Target, the copper chaperone CopZ from the Bacteroidota/Chlorobiota group: MLTIIKSEKRVQVWVFKTNIRFKKDLLLIAPLLNRTSAILNWNVDRGDVDKVLRIESLHLQAQQIIDLVQQAGYHCEELPD

Starting antibody Fv (chains numbered sequentially and prefixed H: and L:, with target residues unprefixed): VH: DVKLVESGGGLVKPGGSLKLSCAASGFTFSDYFMSWVRQTPEKRLEWVAIIRSDGSKQYYSDSVKGRFTISRDNAKNTLYLQMSSLKSEDTAMYYCTRVEFGSSNPYLKGYWGQGTSVTVSS VL: DIQMTQSPASLSASVGETVTITCRASGNILGELAWYQQKQGKSPQLLVYNAYNLADGVPSRFSGSGSGTQYSLKINSLQPEDFGSYYCQHKLIYPYTFGGGTKLEIK

Backbone model:
Amino acid sequence: MLTIIKSEKRVQVWVFKTNIRFKKDLLLIAPLLNRTSAILNWNVDRGDVDKVLRIESLHLQAQQIIDLVQQAGYHCEELPD
Amino acid sequence: DVKLVESGGGLVKPGGSLKLSCAASGFTFSDYFMSWVRQTPEKRLEWVAIIRSDGSKQYYSDSVKGRFTISRDNAKNTLYLQMSSLKSEDTAMYYCTRVEFGSSNPYLKGYWGQGTSVTVSS
Amino acid sequence: DIQMTQSPASLSASVGETVTITCRASGNILGELAWYQQKQGKSPQLLVYNAYNLADGVPSRFSGSGSGTQYSLKINSLQPEDFGSYYCQHKLIYPYTFGGGTKLEIK
């Protein structure tokens, strides 16, 4: 998690354990994440045992991101630093 | 002081084109996403488009997708909206807005320009 | 797309009264909701962001509440300057849709 930047925008990095495993899962989640205004960038490491979702966001907190991913039907829990 | 001033509105016939400008001052323009919002004669507010701070991505409402292009010139601190294939439904006051992503900022005011009027009529 | 249903469409009230305006979202917007005030002939002004937070300079008689799909703006002890139109907007996913508005008139 990035500290608060002194500029007028704040960019935070969050990482999550997920079950986003297959290409079809990416096809379902990508439109949602791409349309989420405060999410600047994201990726999923499907080669990792935890299927790590990395999110760069402006103001969204971990729980909001978790709720968003779970609404799409996928498991999502915050990984410890 | 943050200031947003729209210009370029006017009367245009259906199918025509118009380019709106928004001059920004009082803040670091290149740090902010910018947006166009319009208000119809019936007083409905409709989000039109948003552009990222570096201009790398744009998003549009379905009603304008393919007809309008949002752009910015960070060297000139100016936001643009190129409108083409205009329809009567595009008649509105067009506002330039600075996008606010703050979560607990006690100084957040929300910044909108005064608007520029676009009338599309035969 | 998420639709915002705002009610009531119009409201008459007296100075000193307390009023509540509501917005319902067609899907969970996770508290990503703003409230705006618009006085006749002026551009909209931000009142509340993230459902609860008052914008700078907004009097404490305004308050926002709600979660999930249902949100409210409460105005305690109405003042003459509070009459005008009010709009909600969600800011979770594009498009950022607005409610239909509420015109608050003096009784």

All structures and binding effects described here were predicted by computation, not measured in a laboratory.

## Mutant 1: H:R52A/L:Y94P

H:R52 in CDR-H2 lay against L40 and hydrogen-bonded to the backbone of I39 and L40. L:Y94 in CDR-L3 rested on R35 and S37 and made backbone hydrogen bonds to R35. The double mutant came out far behind the starting design in the prediction, with no reliable binding mode. Alanine cannot replace arginine's bonds and proline lacks a backbone NH, so either mutation could have removed an anchor.

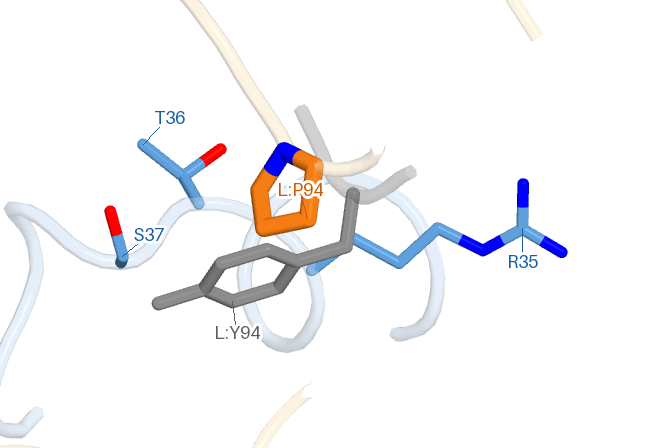
L:Y94P beside R35, T36 and S37, with the old side chain gray, the new one orange and target residues blue. Only one of the repeated predictions is pictured each time, with dashes for its possible hydrogen bonds; the description keeps to bonds found in a majority of the models.

## Mutant 2: H:Y32R

H:Y32 in CDR-H1 touched E8 and hydrogen-bonded to it. With arginine there, predicted binding was about the same, and the starting design stayed. H:R32 still touched E8 but formed neither a hydrogen bond nor a salt bridge, suggesting that the original bond contributed little.

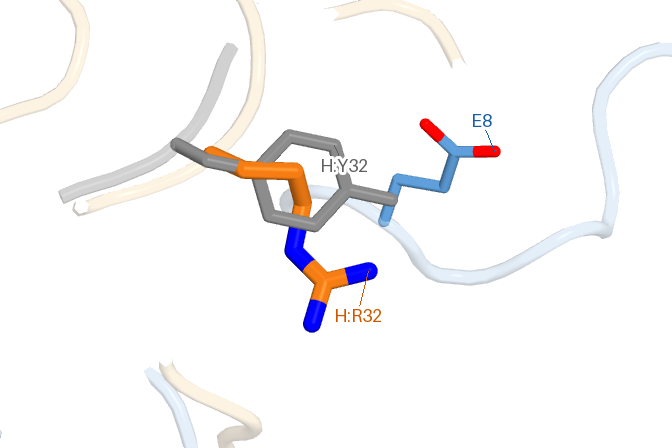
H:Y32R next to E8.

## Mutant 3: H:R52Y

This mutation put an aromatic ring in place of the arginine that held the backbone of I39 and L40. The mutant ranked worse and could not be placed on the target with confidence. Tyrosine probably cannot reproduce the reach and multiple hydrogen-bond donors of arginine, which suit exposed backbone carbonyls.

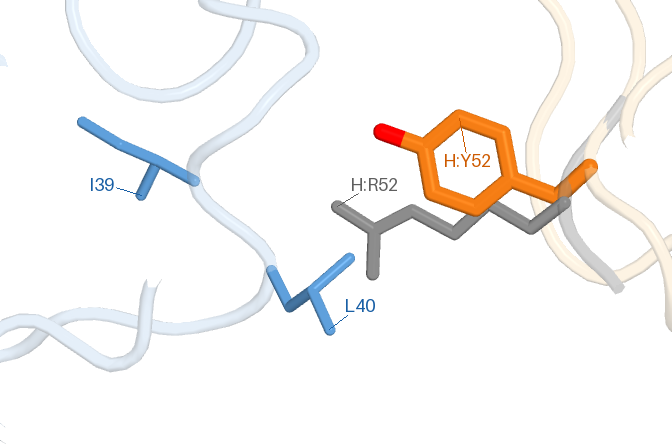
H:R52Y with I39 and L40.

## Mutant 4: H:L108V

H:L108 in CDR-H3 had no persistent contact with the target. Shortening it to valine left the ranking essentially unchanged, and the mutation was not kept. Valine also stayed clear of the target, and a new hydrogen bond from H:Y32 to the I5 backbone brought no evident benefit.

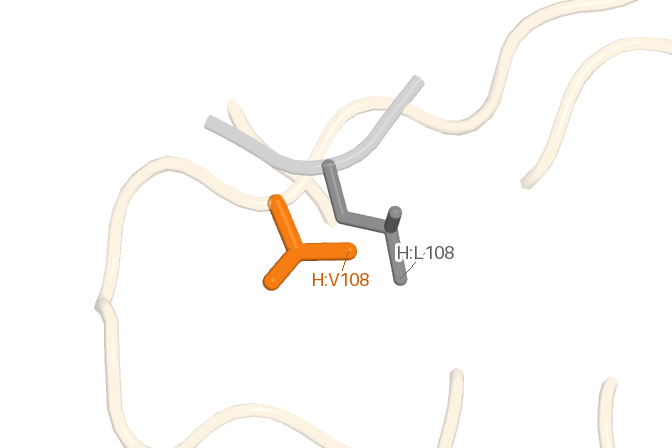
H:L108V, with no target residue near enough to be drawn.

## Mutant 5: H:F33L/L:Y94W

H:F33 in CDR-H1 made a hydrophobic contact with L40, while L:Y94 lay along R35 and S37. Predicted binding was far weaker, and no dependable complex emerged. Leucine may have covered L40 less well, or tryptophan may have been awkward in CDR-L3, but the effects could not be separated.

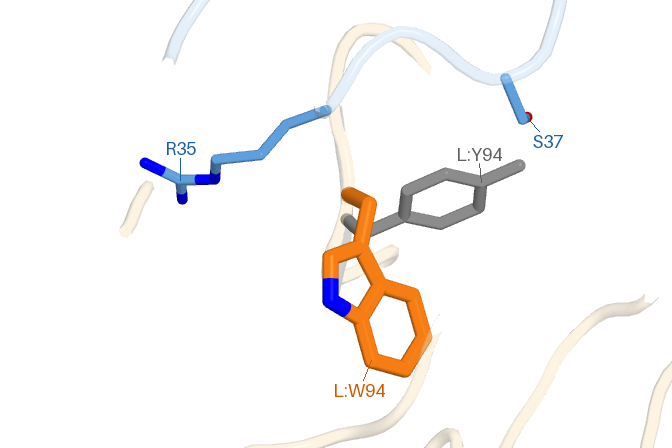
L:Y94W alongside R35 and S37.

## Mutant 6: H:Y107D/L:I93L

H:Y107 in CDR-H3 made no lasting target contact, and L:I93 in CDR-L3 sat against R35 and T36. This mutant was predicted to bind more tightly and became the best design so far, carrying both mutations forward.

L:L93 kept both contacts and also reached L32 in the target helix, while H:D107 only grazed I4. Elsewhere, H:D31 gained a salt bridge with K6, and H:F33 replaced H:Y32 against E8. Leucine branches farther from the backbone than isoleucine, which may explain the added hydrophobic contact, although neither mutation was tested alone.

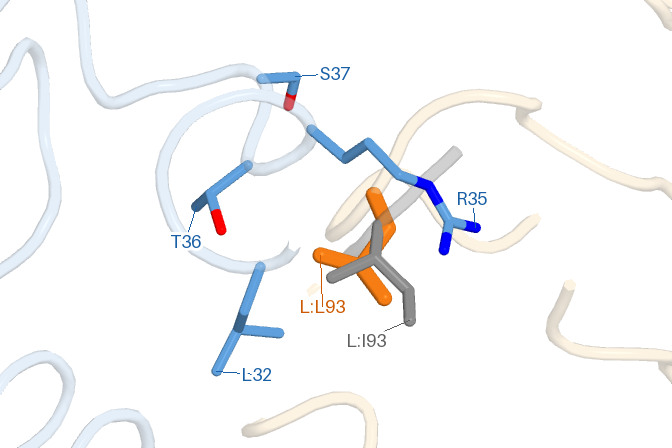
L:I93L among L32, R35, T36 and S37.

## Mutant 7: H:N105Q/L:L93W

H:N105 in CDR-H3 touched M1, and L:L93 fitted against L32, R35 and T36. The pair ranked far worse than the best design so far, and its placement was uncertain. Tryptophan may be too bulky for the space leucine filled, though the glutamine could also have contributed.

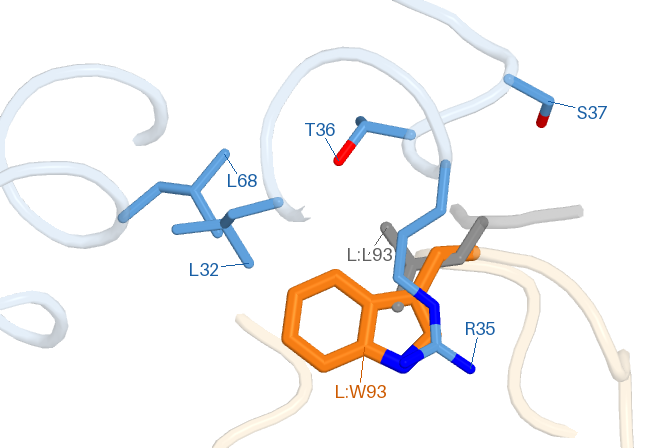
L:L93W with L32, R35, T36, S37 and L68.

## Mutant 8: H:G102H/H:N105M

Both mutations fell in CDR-H3, where H:G102 brushed H59 and H:N105 met M1. Predicted binding was weaker. Both new residues lay by I5, the methionine against it and the histidine only just in reach. Losing glycine's flexibility might have altered the loop, but the contacts gave no clear explanation.

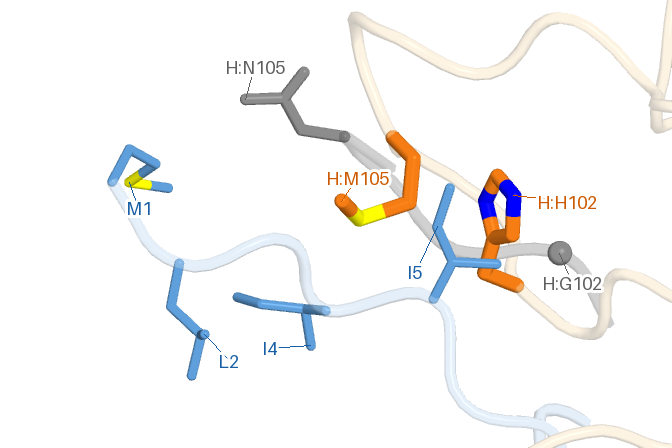
H:G102H and H:N105M near M1, L2, I4 and I5.

## Mutant 9: L:N50Y/L:L92Y

L:N50 in CDR-L2 had only a glancing contact with H59, whereas L:L92 in CDR-L3 hydrogen-bonded to S37 through its backbone. The two tyrosines put the mutant far behind in the prediction, without a trustworthy model of the complex. Either ring could have crowded the interface, and one at L:92 might have displaced the backbone that held S37.

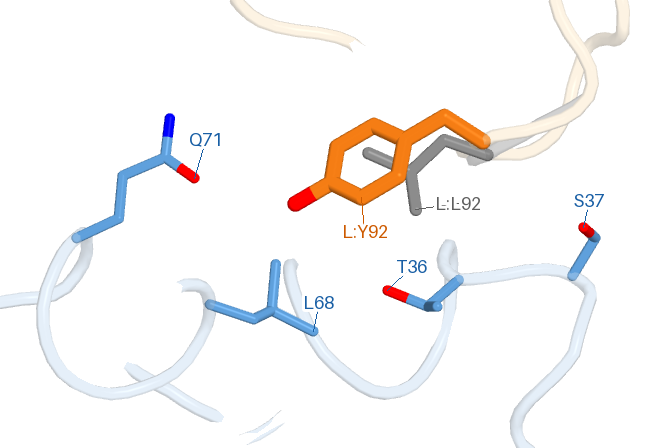
L:L92Y with T36, S37, L68 and Q71.

## Mutant 10: H:G102S/L:Y94W

Serine replaced the glycine at the edge of H59, and tryptophan again replaced the tyrosine on R35 and S37. The mutant was predicted to bind far more weakly.

L:W94 kept the tyrosine's contacts, but the Fv moved on the target, leaving H:S102 faintly touching S7 and E8. The H:D31 salt bridge to K6 was lost, as were backbone hydrogen bonds from L:L30 to Q64 and from L:K91 to S37. Each position had also been changed in other unfavorable pairs, so neither could be singled out.

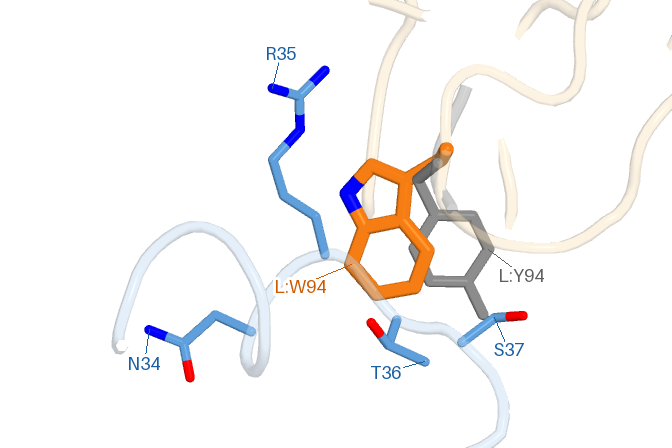
L:Y94W with N34, R35, T36 and S37.

## Mutant 11: H:S53H/L:P95T

H:S53 in CDR-H2 hydrogen-bonded to E8, and L:P95 in CDR-L3 skimmed R35. This combination ranked worse. In a shifted complex, histidine lay against L40 and threonine had no stable contact. H:F101 gained A38 and L:Y94 bonded to the S37 backbone, but the K6 salt bridge, the H:F33 contact with E8 and the L:L93 contact with L32 disappeared. Those losses apparently outweighed the gains, whichever mutation caused them.

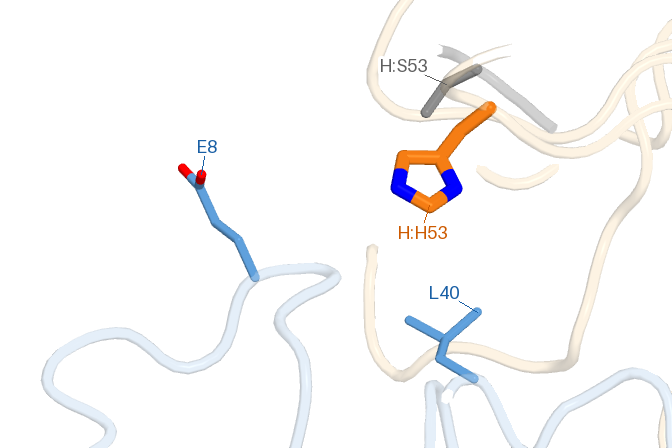
H:S53H with E8 and L40.

## Mutant 12: L:P95K

Here the proline that lightly touched R35 was changed alone. Predicted binding was far weaker, with no convincing docked arrangement. For so small a contact, the likely explanation is structural: proline at this position commonly shapes CDR-L3, the loop that gripped R35 to S37. Lysine may also have been repelled by R35.

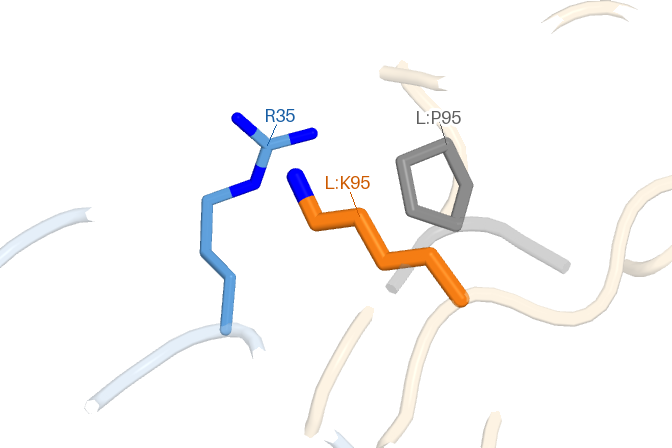
L:P95K near R35, with the mutant laid onto the earlier design's pose.

## Mutant 13: L:L30I

L:L30 in CDR-L1 leaned on L68 in a target helix and hydrogen-bonded to Q64 through its backbone. Its isomer came out behind in the prediction. Isoleucine kept the bond but lay against Q64 instead of L68, and L:L93 lost L32. Branching close to the backbone seems to suit this hydrophobic patch less well.

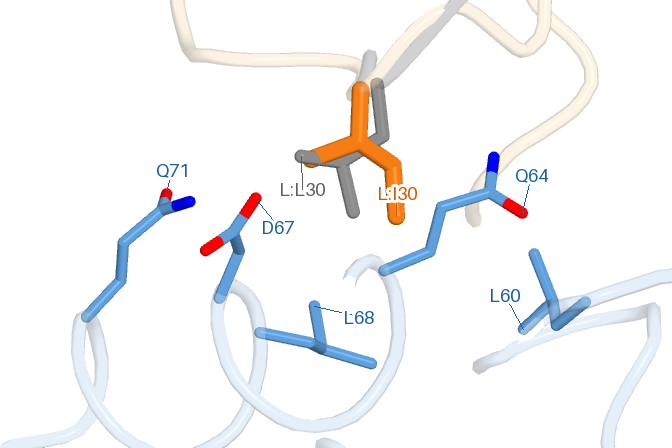
L:L30I with L60, Q64, D67, L68 and Q71.

## Mutant 14: L:L30G

This mutation removed the side chain that covered L68. The mutant ranked far worse, and its binding mode was unresolved. Glycine could in principle still bond to Q64, so the result, like that for isoleucine, pointed to the leucine side chain itself. A more flexible CDR-L1 may have added to the cost.

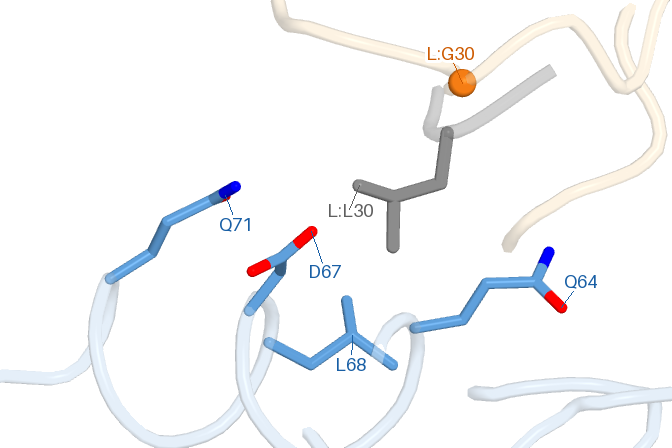
L:L30G facing Q64, D67, L68 and Q71.

## Mutant 15: L:E32Q

L:E32 in CDR-L1 lay against H59 and hydrogen-bonded to both H59 and Q64. With the neutral amide, the Fv was predicted to bind more weakly. Only the bond to H59 remained, and heavy-chain contacts with K6 and E8 were also lost. A carboxylate can accept hydrogen bonds on both oxygens, which probably lets it bridge the two target residues better.

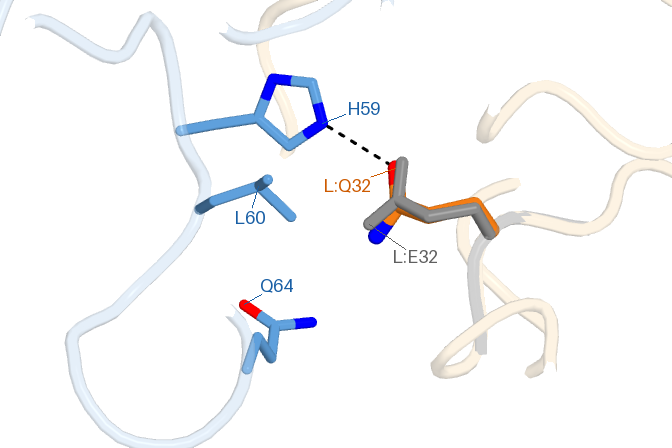
L:E32Q with H59, L60 and Q64.

## Mutant 16: H:D31M/H:E100L

H:D31 in CDR-H1 formed the salt bridge with K6 and a backbone hydrogen bond to S7, while H:E100 in CDR-H3 just reached I4. Making both hydrophobic left the mutant far behind in the prediction. The Fv changed position, methionine kept only a nonpolar contact with K6, and leucine made none that persisted. H:F33 and H:S53 also lost E8. Removing negative charge beside this lysine-bearing segment was a plausible cause, though the share of each mutation is unknown.

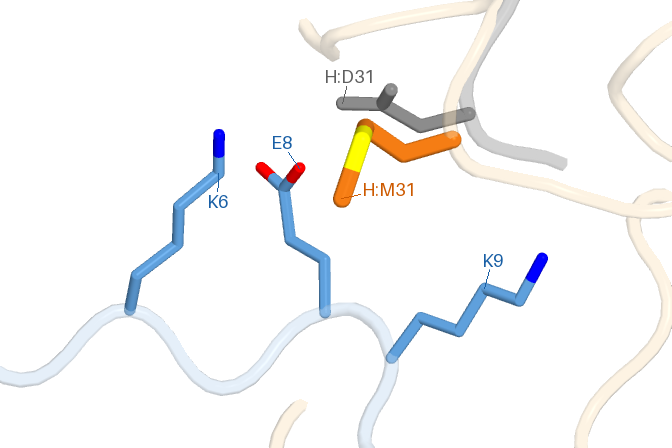
H:D31M with K6, E8 and K9.

## Mutant 17: H:N105Y

The CDR-H3 asparagine that touched M1 was replaced on its own by tyrosine. The mutant ranked about the same and was not carried forward. As the complex rearranged, the ring settled against R10, while H:D31 lost K6 and H:F33 lost E8. The new contact may simply have balanced those losses.

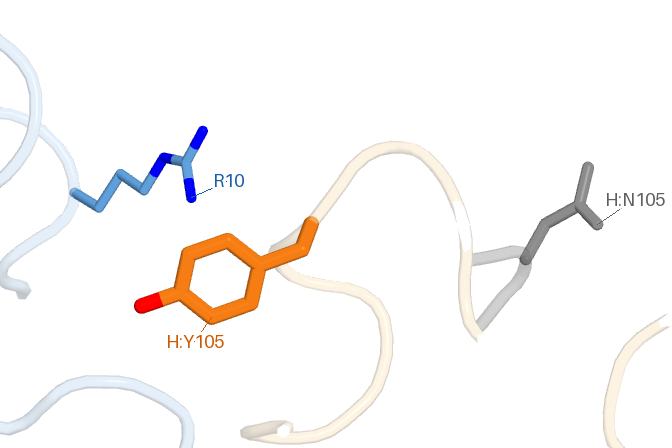
H:N105Y beside R10, with the old binder laid onto the new pose.

## Mutant 18: H:S104Y

H:S104 in CDR-H3 had no consistent contact with the target. With tyrosine there, predicted binding was far stronger, and the mutant became the best design so far.

The ring lay against K9, R10 and L58, and the Fv shifted. H:D31 traded K6 for a salt bridge with K9, H:F101 gained A38, and H:F33 and H:S53 released E8. Tyrosine probably suits this site because its flat face can cover both a leucine and the long aliphatic stems of lysine and arginine, while its hydroxyl tolerates their charged ends.

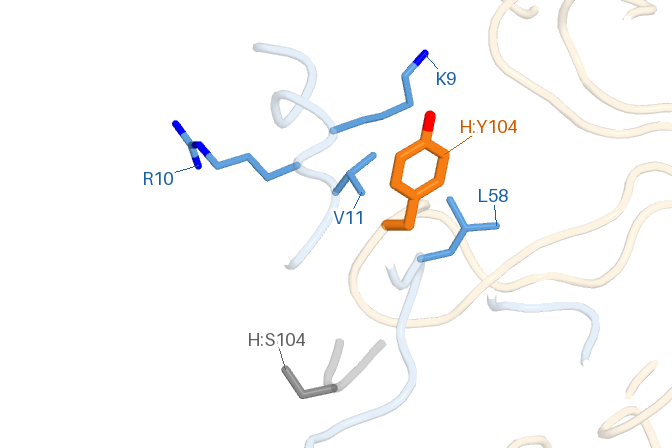
H:S104Y with K9, R10, V11 and L58, with the old binder laid onto the new pose.

## What the predictions favor against CopZ

The best design overall combined H:S104Y, H:Y107D and L:I93L. It ranked far better than the start and had a confidently modelled interface.

Final sequence: VH: DVKLVESGGGLVKPGGSLKLSCAASGFTFSDYFMSWVRQTPEKRLEWVAIIRSDGSKQYYSDSVKGRFTISRDNAKNTLYLQMSSLKSEDTAMYYCTRVEFGSYNPDLKGYWGQGTSVTVSS VL: DIQMTQSPASLSASVGETVTITCRASGNILGELAWYQQKQGKSPQLLVYNAYNLADGVPSRFSGSGSGTQYSLKINSLQPEDFGSYYCQHKLLYPYTFGGGTKLEIK

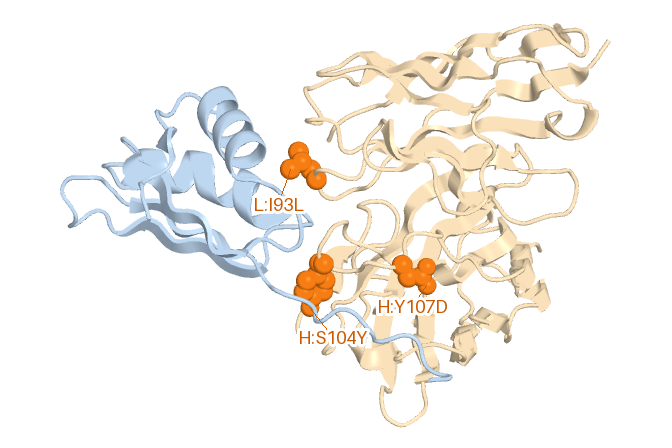
The whole final complex, with the target pale blue, the binder pale orange and side chains that differ from the start as orange spheres.

The predictions favored a CDR-L3 whose backbone, from L:K91 to L:Y94, hydrogen-bonds to R35 and S37, with L:P95 likely holding its shape. L:Y96 added a bond to S37, and the framework residue L:D1 paired with R35. On the target's helices, the preferred design placed L:L30 against L68 and L:L93 against L32, while the carboxylate of L:E32 bridged H59 and Q64.

On the heavy chain, the predictions favored arginine at H:52 for the L40 backbone and aromatic side chains around L40 and L58, supplied by H:F33, H:F101 and H:Y104. The tyrosine, which also covered K9 and R10, gave the clearest gain from a single mutation. An acid at H:31 suited the nearby lysines, whereas contacts with E8 appeared dispensable.

The single mutations to avoid were H:R52Y, L:L30I, L:L30G, L:E32Q and L:P95K. Larger aromatics at L:92 to L:94, proline at L:94, replacement of H:G102 and removal of the heavy-chain acids H:D31 and H:E100 also fared poorly, but only in pairs, so those cautions are less certain.